# Reading a minibinder's interface with ribonuclease VapC

The surface that this binder covers on bacterial ribonuclease VapC is built from several helices and two loops. Leucines and prolines give it nonpolar patches, with charged side chains lying among them. The binder, a helical protein of 74 residues, starts out meeting this surface with its third and fourth helices.

Target sequence: MIVVDTKILAYLLLPTPRTDEAESLYRRDPHWCAPQLWRSEFRNVLLTCLRKELLDLNAALRIQDRAEQLLAGREFSVRSTRVLPLAATSGCSAYDCEFVAVAEALQVPLFTADKRVLKAFPRIARALNADPEAPPGDATTH

Starting binder sequence: SDARAFREGGIDGVERVIREFEESSSDPELRRIGRLRNRVERLLLRAMRRARSPEEAEEIFRAFLEVIAELLNQ

Structure prediction before any mutation:
Amino acid sequence: MIVVDTKILAYLLLPTPRTDEAESLYRRDPHWCAPQLWRSEFRNVLLTCLRKELLDLNAALRIQDRAEQLLAGREFSVRSTRVLPLAATSGCSAYDCEFVAVAEALQVPLFTADKRVLKAFPRIARALNADPEAPPGDATTH
Amino acid sequence: SDARAFREGGIDGVERVIREFEESSSDPELRRIGRLRNRVERLLLRAMRRARSPEEAEEIFRAFLEVIAELLNQ
Repeated sequence: MIVVDTKILAYLLLPTPRTDEAESLYRRDPHWCAPQLWRSEFRNVLLTCLRKELLDLNAALRIQDRAEQLLAGREFSVRSTRVLPLAATSGCSAYDCEFVAVAEALQVPLFTADKRVLKAFPRIARALNADPEAPPGDATTH
Repeated sequence: SDARAFREGGIDGVERVIREFEESSSDPELRRIGRLRNRVERLLLRAMRRARSPEEAEEIFRAFLEVIAELLNQ
């Protein structure tokens, strides 16, 4: 099991330069987890694509539904008593710290492309091409 | 990548990459996801094929990549 941020989901489900890296990650660990917030963030991604005419509404609805099926049974609530201290001490947003809080609670890595999160949480956060089977906090990448 | 495929073979280059991906995916979930991505790319290909010039087709493709990059830099 791994936690993925919303950008990793977008890399997998949309045609992007980093889609191959997201597919590689899925093959290494297909059990993706996220905080419930991912739904709202991903809807905003799709809405921007829709408003820029990169998608039609039917395609946007199908992509959102596929993402929800992918994460079905692996979506988590977070506690404000963890999210707020993580955000206050790291300088990362409360939104980012929801993903960190889920990874912390599950004792699994968070995969992200966000360099600020990677720097602030080197024992939890992993770069997109890192080995998901490597123990958290043992990696030389921090 | 789609950008490299476009530079090397234009619209036909992008279409070839899409077709090769569809044929090569073995994971059932990745195949379903890949088919959805390919629907997005086929919408893009249709827009590029309606372009009045190769330069307009390139502008459409670059605009698509810029929106994706912008969305993911939040």

All structures and binding effects here are computed predictions, not experimental measurements. Each trial makes one or more substitutions in the binder and compares the result with the baseline, the best design so far.

## 1. R37M

How does R37M compare with the baseline in affinity? It is predicted to fall short. In helix 3, binder Arg37 hydrogen-bonds to the backbone of target Leu12, forms a salt bridge with Glu23, and lies against Leu13, Leu14, Pro15 and Thr19. Methionine can make neither polar link, which probably explains the loss, although the variant cannot be placed reliably. Arg37 stays.

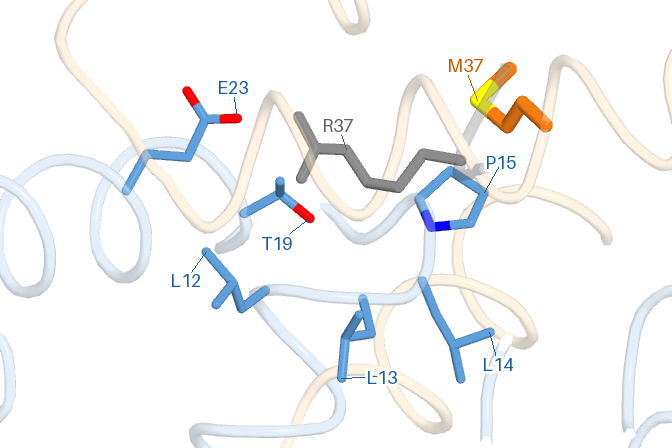
R37M laid onto the earlier pose, with the old side chain gray, the new one orange, and target residues including Leu12 and Glu23 blue. The close-ups each come from a single predicted structure, whose polar contacts are dashed; only those that persist from model to model count as bonds in the text.

## 2. R32Q+L36E

Should we keep or toss R32Q+L36E? Either would do, as predicted binding is about the same. Binder Gln32 removes a positive charge beside target Arg66, and binder Glu36 trades leucine's packing for a salt bridge to target Arg62. Binder Glu29, however, loses its bridge to Arg66, so gains and losses may cancel. The baseline stands.

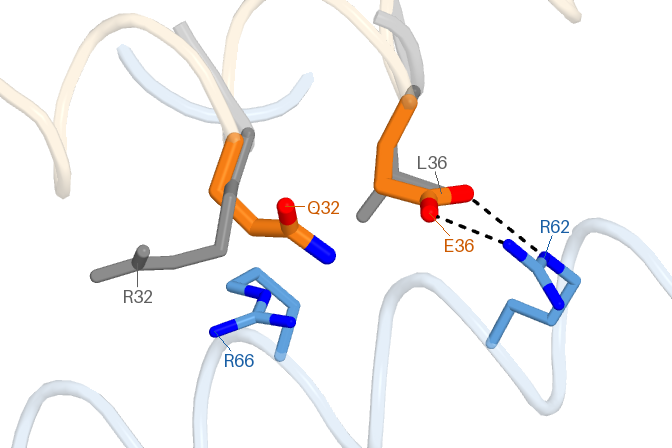
R32Q+L36E beside target Arg62 and Arg66.

## 3. L43R

Is L43R bad news for binding? No, good news: predicted binding rises. Binder Leu43 touches only target Leu55. Arginine keeps that contact, adding a hydrogen bond to the target's Glu53 backbone and a salt bridge with Asp56. Its long stem and charged tip seem to suit this partly acidic loop. L43R joins the baseline.

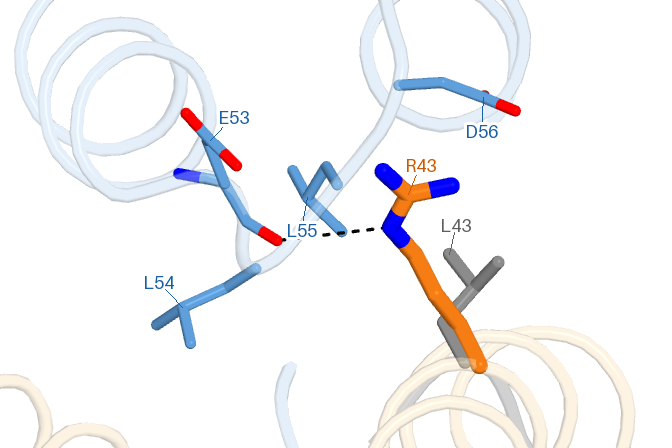
L43R beside target Glu53, Leu54, Leu55 and Asp56.

## 4. L30F+F64A

Would L30F+F64A bind better or worse than the baseline? Far worse, by prediction. Binder Leu30 rests against target Glu23, Tyr26 and Arg27, while binder Phe64 covers target Pro15 and Leu54. A ring might crowd the first site and alanine might hollow out the second, but no dependable structure emerges and neither change is tested alone. Both are dropped.

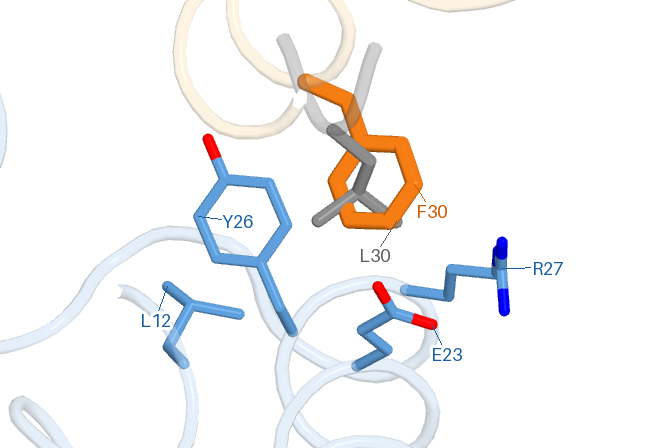
L30F among target Leu12, Glu23, Tyr26 and Arg27.

## 5. R37F+L72W

Might R37F+L72W bind more poorly? Yes, much poorer binding is expected. Phenylalanine cannot supply the polar links of binder Arg37, and tryptophan adds bulk where binder Leu72 meets target Tyr11, Pro17 and Arg18. Either could contribute, and the new contacts are too uncertain to read. The baseline is unchanged.

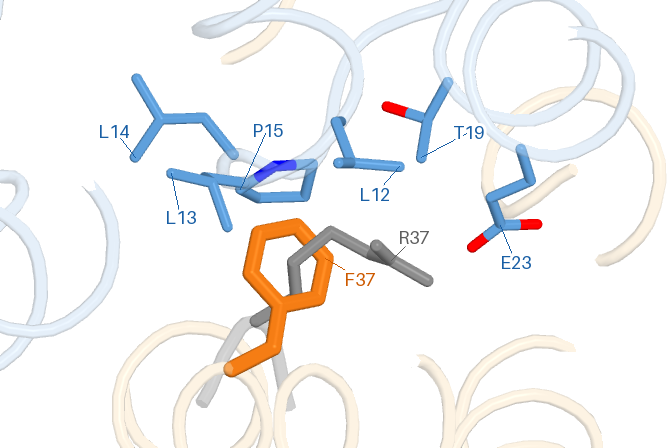
R37F with target residues including Leu12, Pro15 and Glu23.

## 6. I68V

Is I68V predicted to be the better binder? No, it is predicted to be worse. Binder Ile68, in helix 4, spans target Thr16 and Pro17. Valine, one carbon smaller, reaches only Thr16, suggesting that reach matters against this loop. Ile68 stays.

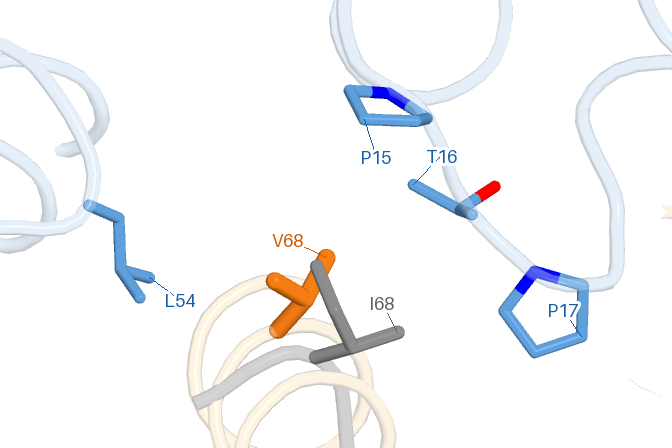
I68V near target Pro15, Thr16, Pro17 and Leu54.

## 7. L71A

How does L71A measure up in affinity? It is predicted to outperform the baseline. Binder Leu71 touches target Val45, whereas alanine touches both Val45 and Thr48. Distant contacts shift too: binder Leu36 gains target Arg62, while binder Ile68 loses target Pro17. The smaller side chain may let the whole binder settle differently. L71A is carried forward.

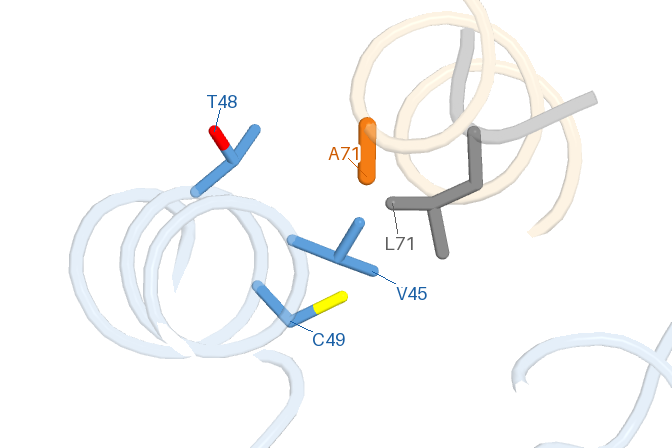
L71A near target Val45, Thr48 and Cys49, with the old binder laid onto the new pose.

## 8. D27E

Is D27E one to keep or toss? Either, since modelled binding hardly moves. Binder Asp27 sits in a loop and only grazes target Tyr26. Glutamate keeps the charge and finds no lasting partner, so little seems to be at stake here. The baseline retains Asp27.

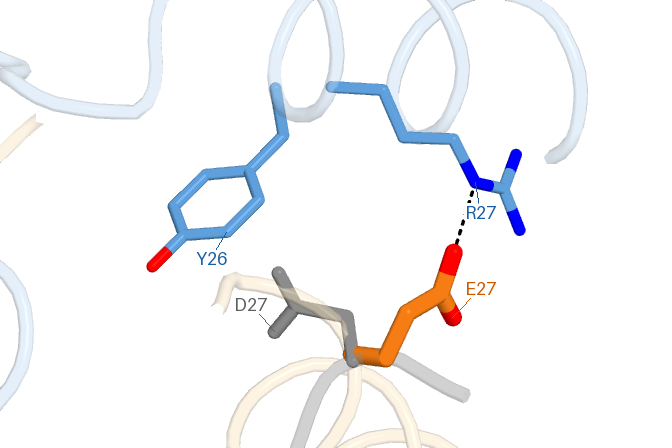
D27E near target Tyr26 and Arg27.

## 9. L72D

Does L72D spell trouble for binding? Yes, predicted binding suffers greatly. Binder Leu72 lies against target Lys7 and Tyr11, and its backbone hydrogen-bonds to Lys7. Aspartate scarcely reaches either. Despite the nearby positive lysine, a short acid appears unable to replace leucine's nonpolar surface. Leu72 stays.

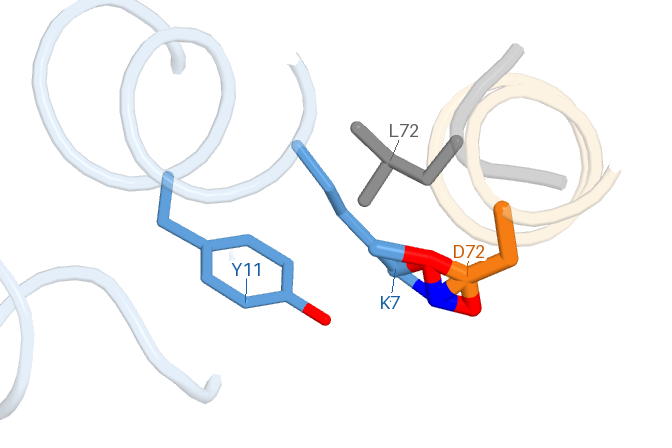
L72D beside target Lys7 and Tyr11, with the old binder laid onto the new pose.

## 10. R43M+E70P

Would R43M+E70P strengthen or weaken binding? It is predicted to weaken it sharply. Binder Arg43 by now only brushes target Glu53 and Leu54, and methionine settles against Leu55 and Asp56. Proline removes binder Glu70's contact with target Thr48 and its salt bridge to Lys52. It may also distort helix 4, though this pair cannot isolate the cause. Neither is kept.

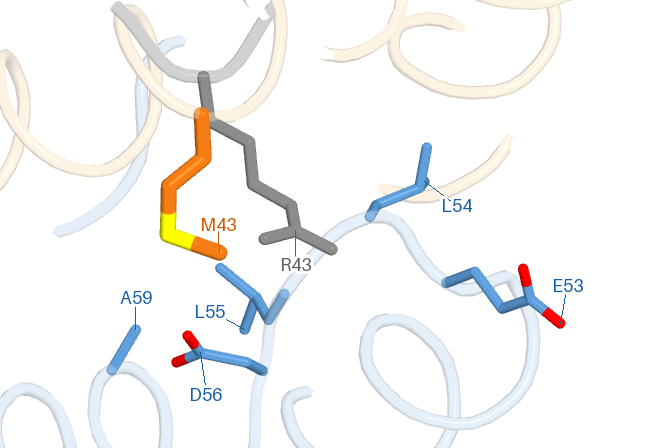
R43M beside target Glu53 through Asp56, and Ala59.

## 11. F21N

Might F21N be expected to bind less well? No, it should bind better, by prediction. Binder Phe21, in helix 2, touches target Glu23, while asparagine makes no stable target contact, so local contacts do not explain the gain. The benefit may be indirect: binder Ser1 and Asp2 gain hydrogen bonds to target Asp20, and binder Phe6 meets target Pro15. F21N enters the baseline.

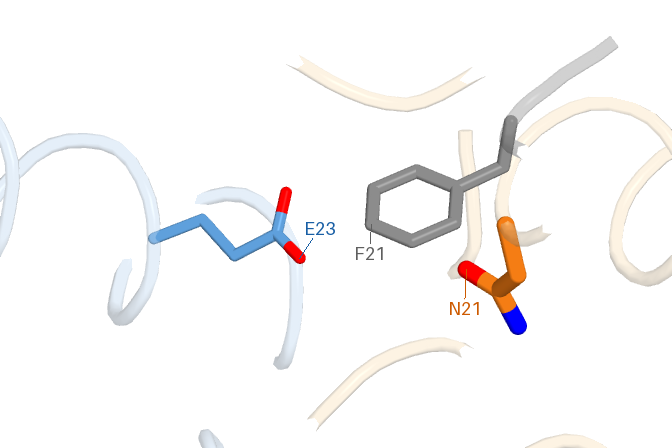
F21N near target Glu23.

## 12. A3S+V40I

Is A3S+V40I predicted to beat the baseline? No, the two are comparable. Binder Ala3 skims target Pro17 and Asp20, and with serine this position hydrogen-bonds to both. Binder Ile40 covers target Pro15 and Leu55 just as valine does. The new hydrogen bonds may merely replace bonds to water. Neither substitution is adopted.

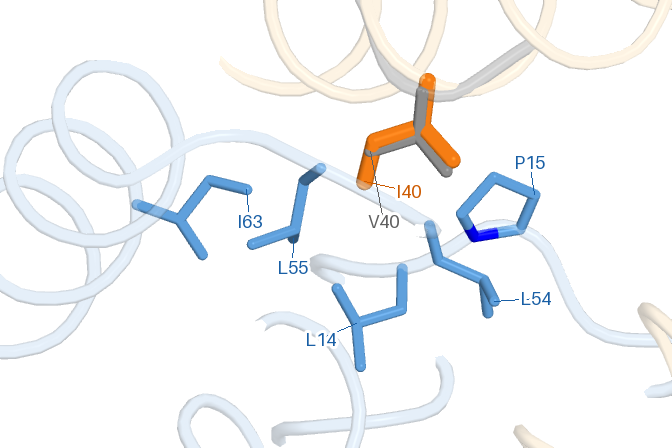
V40I among target residues including Pro15 and Leu55.

## 13. R32E

Where does R32E stand in affinity? Its predicted affinity closely matches the baseline. Binder Arg32 holds a like charge near target Arg66, and glutamate turns that encounter into a salt bridge. Attractive as this looks, water may screen the charges enough that it matters little. The baseline stands.

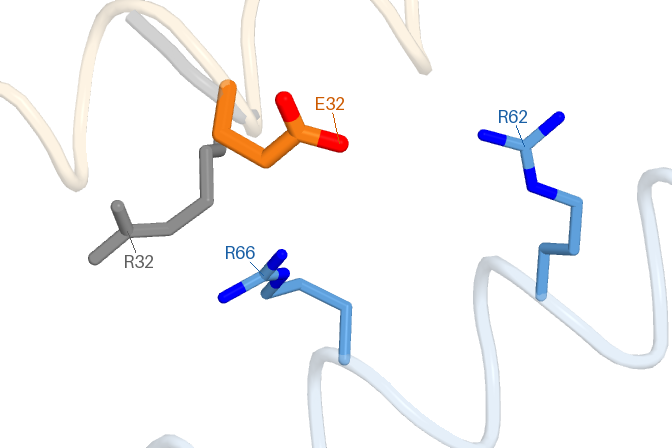
R32E beside target Arg62 and Arg66.

## 14. R32E+L72E

Do we keep or toss R32E+L72E? Toss it, as predicted binding worsens. Binder Glu32 touches target Arg66, this time without a salt bridge. Binder Glu72 hydrogen-bonds to target Tyr11 but gives up leucine's contacts with Lys7 and Val45. Since R32E alone is neutral, L72E is the likelier cause, echoing L72D.

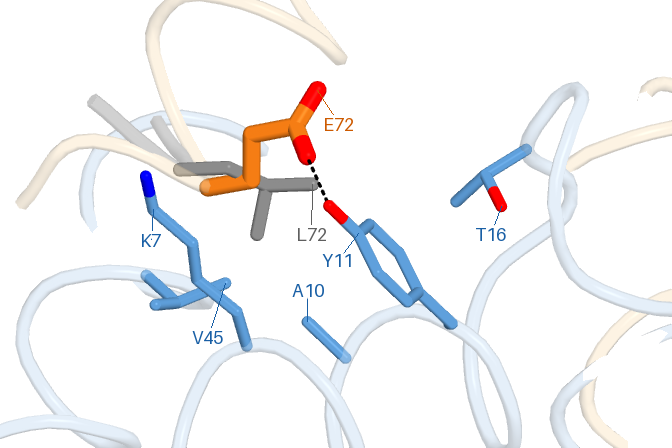
L72E among target residues including Lys7, Tyr11 and Val45.

## 15. L36W+R37I

Is L36W+R37I bad news for binding? Yes, modelled binding drops steeply. Binder Leu36 contacts target Arg62, Ile63 and Arg66, of which tryptophan retains only Arg62. Binder Ile37 keeps only target Pro15, losing both of arginine's polar links. This fits the other results at position 37, though tryptophan may share the blame. Both are discarded.

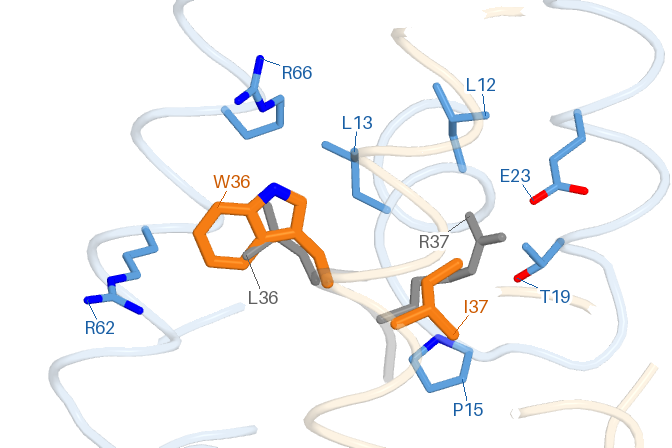
L36W+R37I with target residues including Pro15, Glu23, Arg62 and Arg66.

## 16. E29I

Would E29I bind better or worse? Neither: the prediction is about the same. Binder Glu29 leans on target Tyr26 and Leu70 and forms a salt bridge with Arg66. Isoleucine loses the bridge and only glances off the other two, suggesting that these contacts contribute little overall. Glu29 remains.

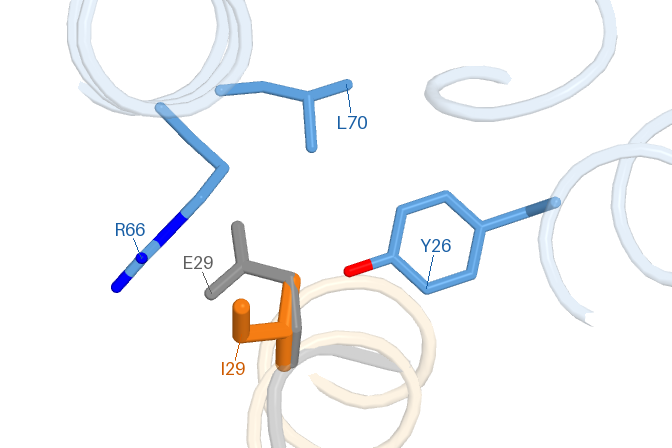
E29I near target Tyr26, Arg66 and Leu70.

## 17. R32L+E41L

Might R32L+E41L bind more poorly? No, better binding is expected. Binder Leu32 still touches target Arg66, now without a like charge, and binder Leu41 replaces an acid against target Pro15. A nonpolar partner plausibly suits the proline ring, but neither substitution can be credited separately. Both are kept.

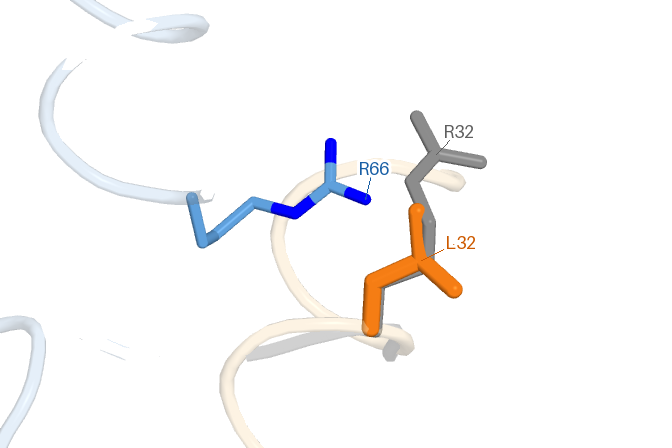
R32L beside target Arg66.

## What this target wants from a binder

The best design overall carries F21N+R32L+E41L+L43R+L71A and is predicted to bind far better than the start.

Final binder sequence: SDARAFREGGIDGVERVIRENEESSSDPELRLIGRLRNRVLRRLLRAMRRARSPEEAEEIFRAFLEVIAEALNQ

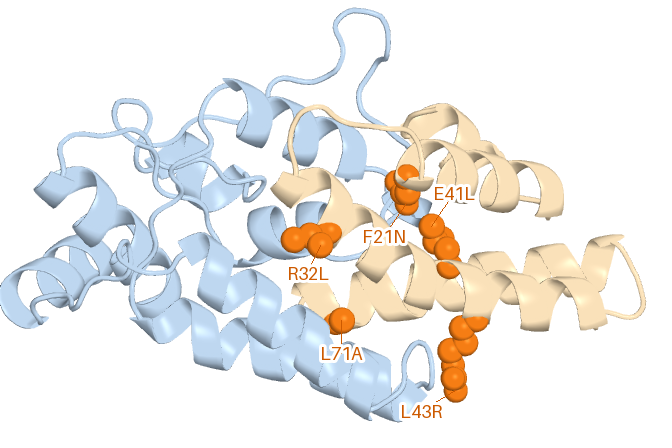
The final complex, with the target pale blue, the binder pale orange, and side chains that differ from the start as orange spheres.

In binder helix 3, the predictions favor arginine at position 37, linking the target's Leu12 backbone and Glu23. They also prefer arginine to leucine at position 43 and, as a pair, favor leucines at 32 and 41. In helix 4, they favor isoleucine over valine at 68, a small alanine at 71 against target Val45 and Thr48, and leucine at 72 against target Lys7 and Tyr11. In helix 2, asparagine is preferred to phenylalanine at 21, perhaps indirectly.

The predictions argue against nonpolar replacements for binder Arg37, acids at position 72, and the pairs L30F+F64A and R43M+E70P. Extra salt bridges to target Arg62 or Arg66 bring no clear predicted gain in the variants tried.